# A nanobody interface with a Micrococcales phospholipase A2

## The target and its site

The target was a phospholipase A2 from Micrococcales, or possibly one domain of it, a member of the enzyme class that hydrolyses phospholipids. Its binding site combined the helical residues D37, R40, C41, D52, V56 and S59 with the loop residues S43, T45, S46, F47, V48 and D49.

Target sequence: MPQASAASPAAATEETNGCSYSPDHWGRADFKPTCDDHDRCYSSTSFVDRLDCDTVFLSGLTASCTRAYPTETIRRNACLGVANVYYYAVRNAGGAFYEGQGLNN

Starting binder, a nanobody of 125 residues: QVQLQESGGGTVQPGGSLKLSCSAAPEIADSIEVVGWFRQAPGQEREFVAGIIVGFGLAYYADSVKGRFTISRDNAMNAVYLQMNSVKAEDTAVYYCAASLRLFVSGKAEDYDYWGQGTQVTVSS

This is the structural model for those sequences.
């Protein structure tokens, strides 16, 4: 009887996103669209400098926090703190992942 | 109907300058997040030229035009401009304005939601 061949290298490569090392959400704040945009900004089809990608990234994360917690100041500030941690992570380690055609700054 | 409209195309000598404009219909103008300029020479694929993230005023360029072209926005007129300086024969193409309603920073044509009809730029040498 023929055996099915295993052709799936399932864990060989994940499409690592700007959020791969961090959750896509914090409470009600949805970071995934911002992370997806940041990944696209780092991709080989992008002409945007890495620093500019990261600046837009922080702004998007910040907006997600404000949208999620418009009146809940303590939770909003905690969310903004996480947004800054995400930003620091890409500023510190993102250079190895930047594949764009802009400056890797 | 007409959502984006280019103007300013024409004939220019090598080394000269030309300014293109892209106007958005009022219905979408406040929703536009990114504006890009693309160009297509005969027999070639449409290629990215320049883009701007309108909320940040943050411009970015293809390497072939960096330092020669400047993209900018006039918020009062809901218009985006492409200032083309030091033009070369290889800049001859139909130039298209494109807009995205999402903050998609991309040089890929399929990531843009609205397109103008194009304006011809001819660099005569």
């Amino acid at each position: 009887m023929p055996q099915a061949s295993a052709a799936s290298p399932a864990a060989a490569t994940e499409e690592t996103n700007g959020c791969s090392y961090s959750p896509d959400h914090w409470g009600r704040a949805d970071f995934k669209p911002t992370c997806d945009d940041h990944d696209r900004c780092y991709s080989s089809t992008s002409f945007v400098d890495r620093l500019d990608c990261d600046t837009v990234f922080l702004s998007g994360l910040t907006a997600s926090c404000t949208r999620a917690y418009p009146t809940e100041t303590i939770r909003r500030n905690a969310c903004l703190g996480v947004a800054n941690v995400y930003y620091y992570a890409v500023r510190n380690a993102g250079g190895a992942f930047y594949e764009g055609q802009g400056l890797n700054n | 109907q007409v959502q984006l409209q280019e103007s300013g195309g024409g004939t220019v000598q090598p080394g000269g300058s030309l300014k293109l404009s892209c106007s958005a219909a009022p219905e979408i103008a406040d929703s536009i997040e990114v504006v890009g300029w693309f160009r297509q020479a005969p027999g070639q694929e449409r290629e990215f030229v320049a883009g701007i993230i309108v909320g940040f005023g943050l411009a970015y360029y293809a390497d072939s035009v960096k330092g020669r072209f400047t993209i900018s926005r006039d918020n009062a007129m809901n218009a985006v401009y492409l200032q083309m300086n030091s033009v070369k024969a290889e800049d001859t193409a139909v130039y298209y304005c494109a807009a995205s309603l999402r903050l998609f920073v991309s040089g890929k044509a399929e990531d843009y939601d609205y397109w103008g009809q194009g304006t011809q730029v001819t660099v005569s040498s």

All structures were computed, and computation rather than measurement decided whether a change strengthened, weakened or maintained binding. Each trial was built on and compared with the parent, the best design up to that point. Numbering runs sequentially along each chain, not by an antibody scheme, and residues belong to the binder unless assigned to the target.

## The contact side chains of CDR2 and CDR3

The first trial made the substitution F104L in CDR3, where the phenylalanine lay against target D37 and R40. According to the prediction, it made the binder much worse at holding the target. The variant could not be placed with confidence, so its contacts were unknown. Leucine is hydrophobic but lacks a flat aromatic face, which probably suited the neighbouring arginine.

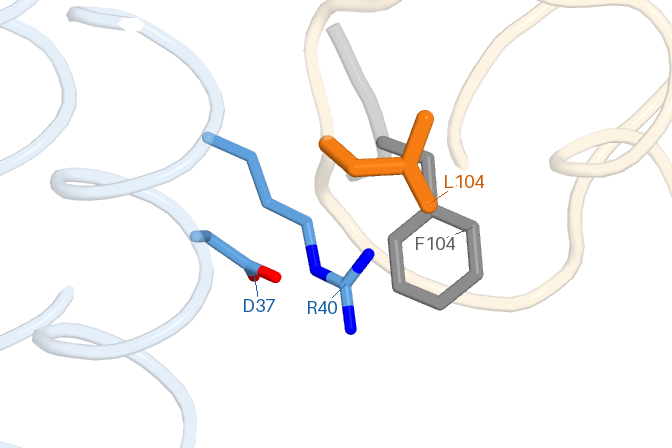
F104L beside target D37 and R40, with the old side chain in gray, the new one in orange and target residues in blue. Throughout, dashed lines are the polar contacts of just the one model drawn; the text goes by what most predictions agree on, which may be fewer bonds.

The second trial was F56V+L58H+F104R. F56 had covered target V56 and S59, L58 had rested on target D52, and F104 had met target D37 and R40. The combination was expected to lower affinity and gave no reliable pose. Shrinking position 56, making 58 polar or bringing a positive charge near target R40 could each have contributed.

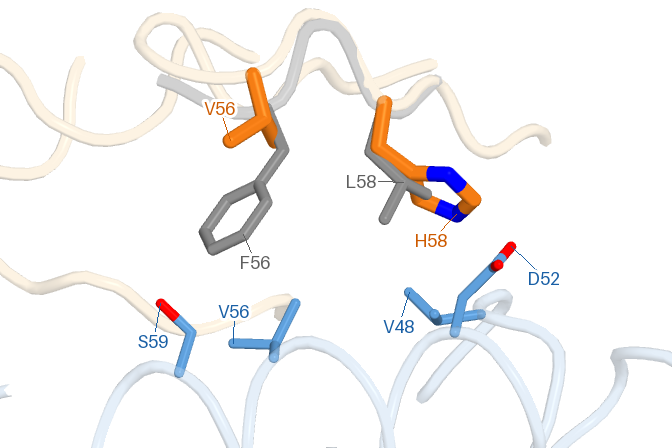
L58H and F56V, laid onto the parent's pose, with target V48, D52, V56 and S59.

F56N changed only the CDR2 ring over target V56 and S59. The predicted outcome was a loss of affinity, with the binder's position left uncertain. A small, polar asparagine would presumably cover the target's valine less well than a phenyl ring.

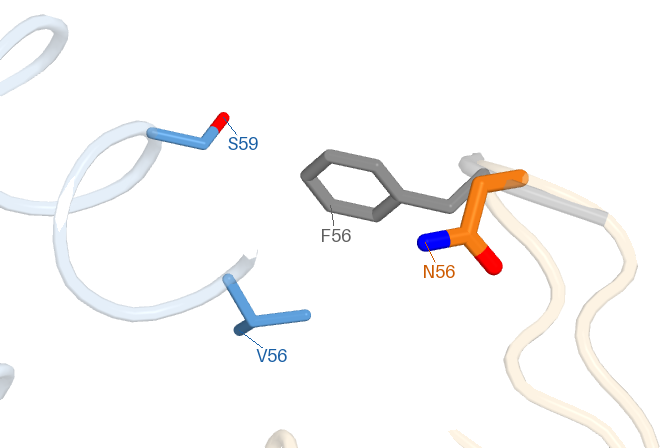
F56N with target V56 and S59.

I53R+L58F altered an isoleucine that grazed target V56 and the leucine on target D52. Compared with the parent, it was predicted to bind worse. No dependable complex emerged. Either a charge near the target's valine or a rigid ring at 58 might have fitted poorly.

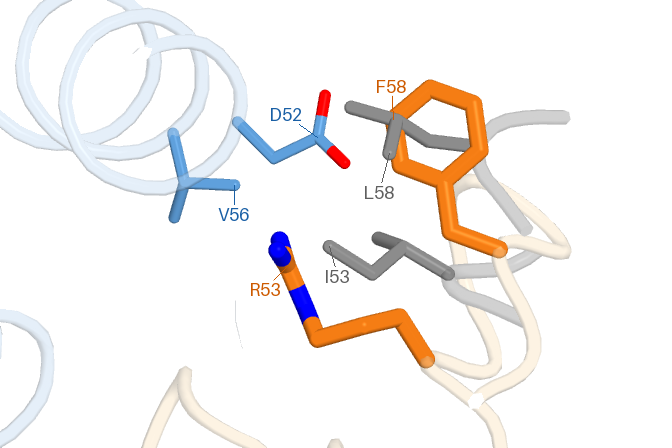
L58F and I53R with target D52 and V56.

F56L+Y60R replaced both the ring over target V56 and S59 and the tyrosine lying on target F47 and V48. The computed verdict was strongly destabilizing for binding, and the pose was unresolved. Losing aromatic cover on both nonpolar patches was a plausible cause, although the two effects could not be separated.

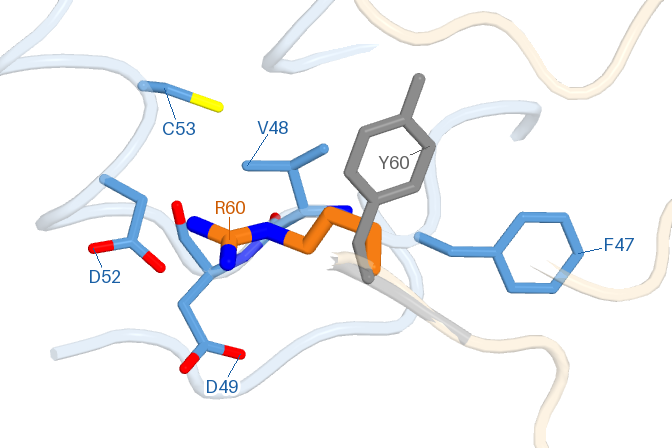
Y60R, laid onto the parent's pose, with target F47, V48, D49, D52 and C53.

Y60F removed just the hydroxyl from the tyrosine on target F47 and V48. The prediction made this binder worse at holding the target, with no trustworthy pose. The hydroxyl thus appeared to matter, though the parent's steady contacts did not explain why.

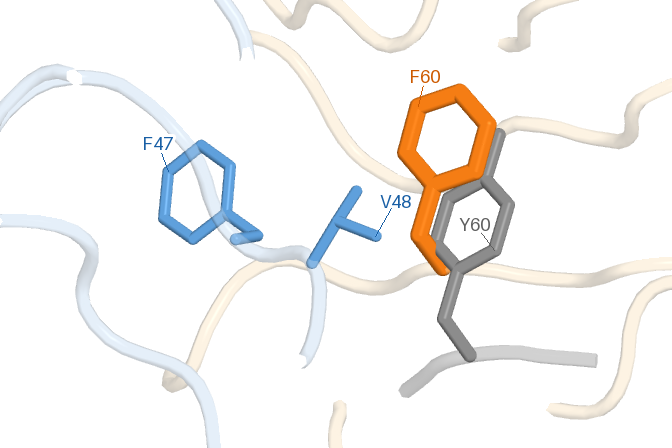
Y60F with target F47 and V48.

F56L+Y60F+D111W changed the rings on target V56 and S59 and on target F47 and V48, along with a CDR3 aspartate that brushed target R40. It was expected to lower affinity sharply, and its placement was uncertain. Y60F had been unfavorable alone, and the smaller residue at 56 or the bulky one at 111 may have added to the cost.

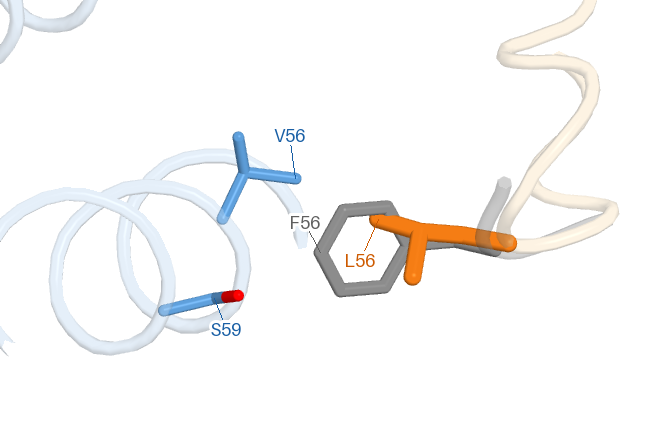
F56L, laid onto the parent's pose, with target V56 and S59.

L103I+S106R involved a leucine against target V56 and a serine with no persistent contact. A large loss of affinity was predicted, without a credible pose. Isoleucine branches closer to the backbone and arginine needs far more room than serine, so either might have disturbed CDR3. The starting design remained the parent.

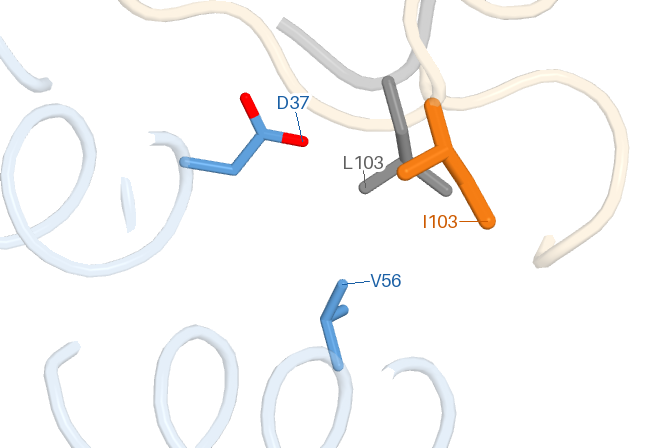
L103I with target D37 and V56.

## Around target D52, R40 and the loop

L58A+V105S+K108S shortened or slimmed the side chains that touched target D52, target C41 and V48, and target T45, respectively. The variant was predicted to bind about as well as the parent and was not carried forward. A58 only grazed target D52, S105 kept target V48 but not C41, S108 had no lasting contact, and F56 left target S59. Y60, however, gained a hydrogen bond to target D52, which may have offset the lost packing.

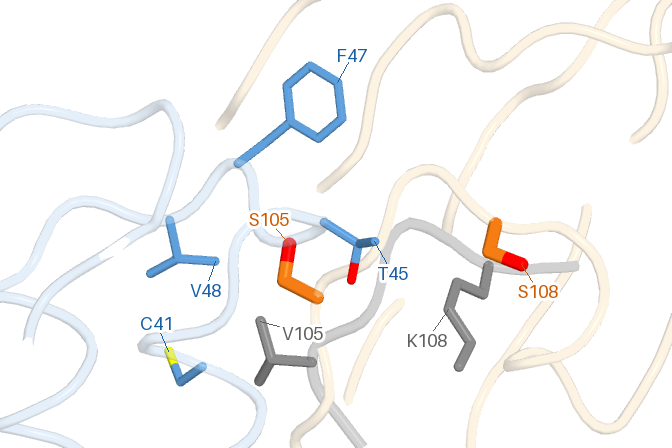
V105S and K108S with target C41, T45, F47 and V48.

L58A+R102Y+K108R changed the leucine on target D52, an arginine that skimmed target P33, and the lysine on target T45. The computed verdict was strongly stabilizing for binding, and this variant became the parent. The pose shifted: Y102 lay against target R40, R108 stayed on target T45, and A58 made little contact with target D52. I53 reached target V48, L103 reached target D37 and Y60 hydrogen-bonded to target D52, while A62 left target F47 and V105 left target C41. Exchanging a positive charge for a ring near target R40 was chemically reasonable, but this trial could not apportion the gain.

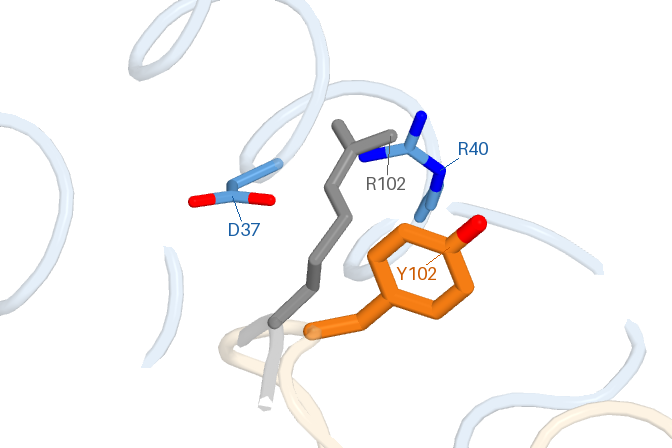
R102Y with target D37 and R40, the old binder laid onto the new pose.

F104L+S106G was made on this parent, in which F104 lay on target R40, C41 and S46, and S106 lightly touched target T45 and F47. According to the prediction, the binder held the target much less well, and no pose was reliable. This agreed with F104L alone, although glycine may also have loosened CDR3.

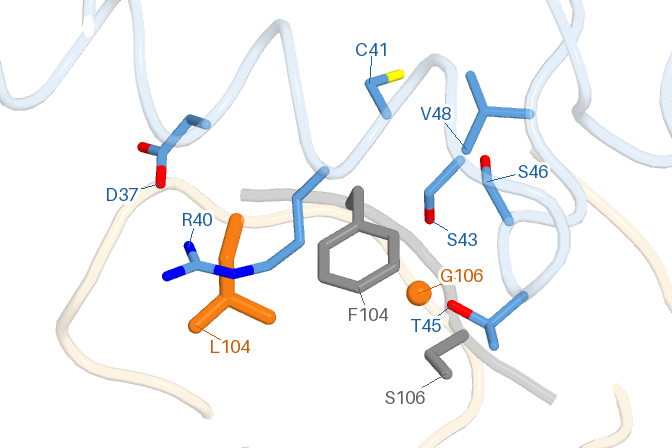
F104L and S106G with target D37, R40, C41, S43, T45, S46 and V48.

L103R+V105P replaced the leucine against target D37 and V56, and a valine that touched target V48 and formed a backbone hydrogen bond with target F47. The pair was expected to reduce affinity greatly and could not be positioned confidently. Proline has no amide hydrogen and restricts the backbone, so it may have broken the pairing with the target loop. Arginine might also have suited target V56 poorly.

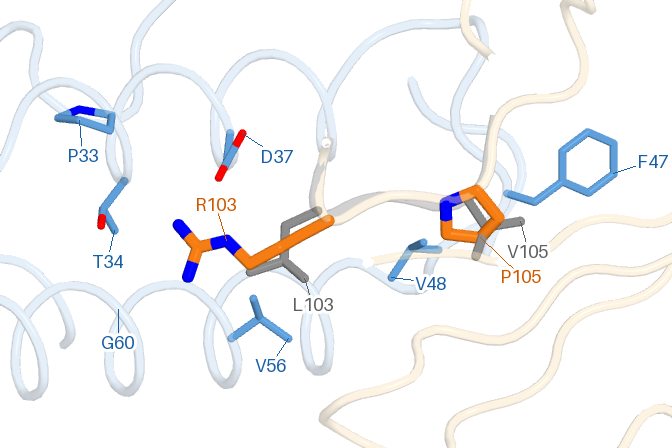
L103R and V105P, laid onto the parent's pose, with target P33, T34, D37, F47, V48, V56 and G60.

A58L returned leucine to a position where alanine scarcely reached target D52. The predicted outcome was a large gain of affinity, and the variant became the parent. L58 again rested on target D52, while I53 lost target V48. The longer side chain probably filled space that alanine left open, a benefit not evident when L58A accompanied V105S and K108S. The result also implied that the earlier gain had come from R102Y, K108R or both.

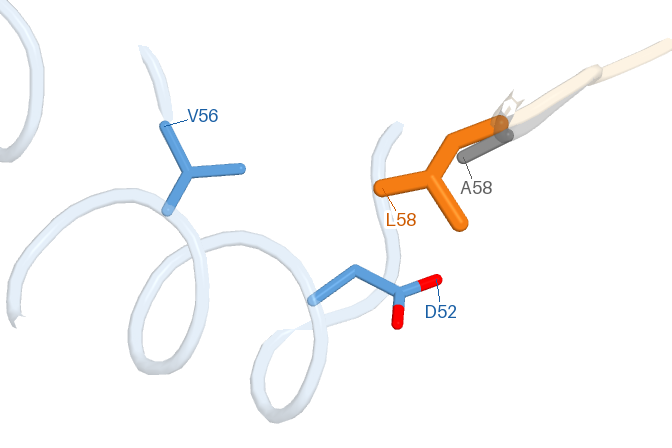
A58L with target D52 and V56.

## The aromatic positions 56, 60, 102 and 104

F56K+Y60K replaced the ring on target V56 and S59 and the tyrosine that now touched target F47, V48, D49 and D52, hydrogen-bonding to the last. Relative to the parent, it was predicted to bind far worse, with no dependable pose. Although target aspartates lay nearby, flexible lysines apparently could not make up for the lost rings and hydroxyl.

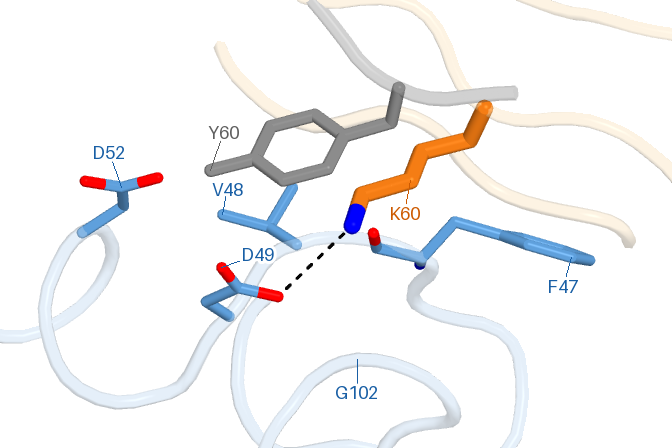
Y60K with target F47, V48, D49, D52 and G102.

F56D+Y102L+F104L removed the rings on target V56 and S59, on target R40, and on target R40, C41 and S46, respectively. The calculation judged it strongly destabilizing for binding and left its contacts undetermined. F104L had been costly alone, so the trial revealed little about the other two substitutions.

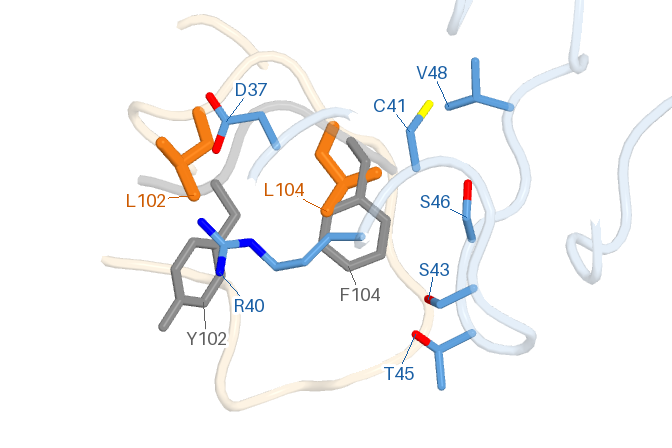
F104L and Y102L with target D37, R40, C41, S43, T45, S46 and V48.

F56Y added a hydroxyl to the ring over target V56 and S59. By prediction, the binder was about as good as before at holding the target, and the parent was retained. Y56 kept both contacts and hydrogen-bonded to target S59. The ring seemed to be what mattered, and the new bond perhaps only repaid the cost of taking the hydroxyl out of water.

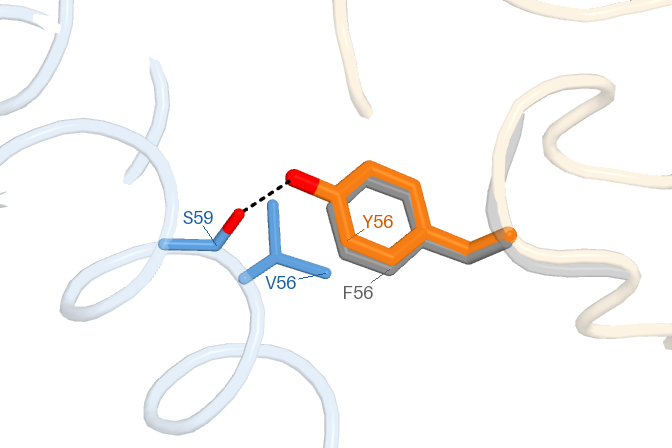
F56Y with target V56 and S59.

V34S+F104W paired a CDR1 position lacking steady target contact with the ring on target R40, C41 and S46. It was expected to raise affinity, and both substitutions were kept. W104 had the same partners as before and S34 still made no steady contact, while I53 regained target V48 and S106 hydrogen-bonded to target T45. The broader indole may have covered target R40 better, but an indirect effect of V34S could not be excluded.

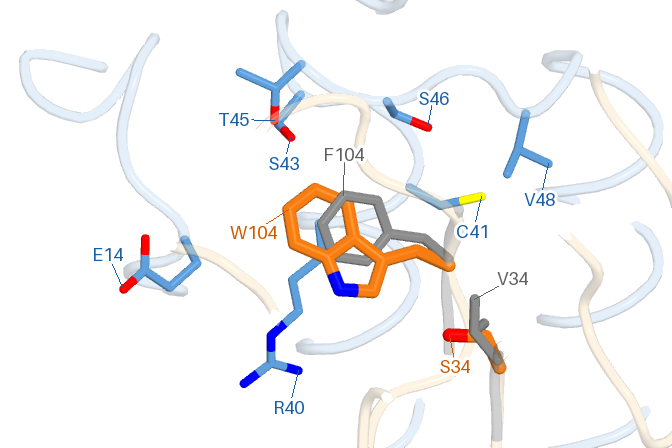
F104W and V34S with target E14, R40, C41, S43, T45, S46 and V48.

## What the target asked of a binder

The best design carried V34S+R102Y+F104W+K108R. Its interface was modelled with confidence, and it was predicted to bind far better than the starting nanobody.

Final sequence: QVQLQESGGGTVQPGGSLKLSCSAAPEIADSIESVGWFRQAPGQEREFVAGIIVGFGLAYYADSVKGRFTISRDNAMNAVYLQMNSVKAEDTAVYYCAASLYLWVSGRAEDYDYWGQGTQVTVSS

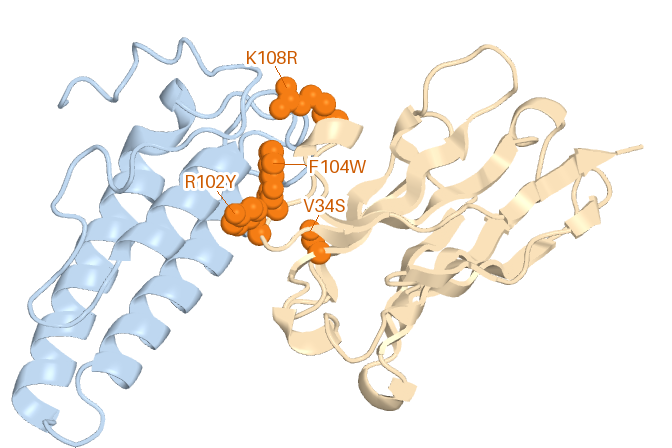
The final complex, with the target in pale blue, the binder in pale orange and side chains that differ from the start as orange spheres.

The predictions favored aromatic side chains across the site. Position 104 needed a ring against target R40, C41 and S46, with tryptophan in the best design and tyrosine at 102 alongside it on the same arginine. Position 56 accepted phenylalanine or tyrosine over target V56 and S59. Position 60 favored tyrosine, whose ring joined framework F48 on target F47 and whose hydroxyl bonded to target D52. Leucine was preferred to alanine at 58, and L103 lay on target V56 and D37, bonding to the latter through its backbone.

The target loop was held largely by hydrogen bonds. The backbones of V105 and G107 paired with those of target F47 and T45, while S106 and D111 also bonded to target T45 and R108 rested against it. I53 and V105 supplied nonpolar cover for target V48.

The clearest changes to avoid were leucine at 104, asparagine at 56 and loss of the hydroxyl at 60, each predicted to weaken binding by itself. Charged replacements at 53, 56, 60, 103, 104 or 106, and proline at 105, appeared only in unfavorable combinations, so the predictions argued against them less firmly.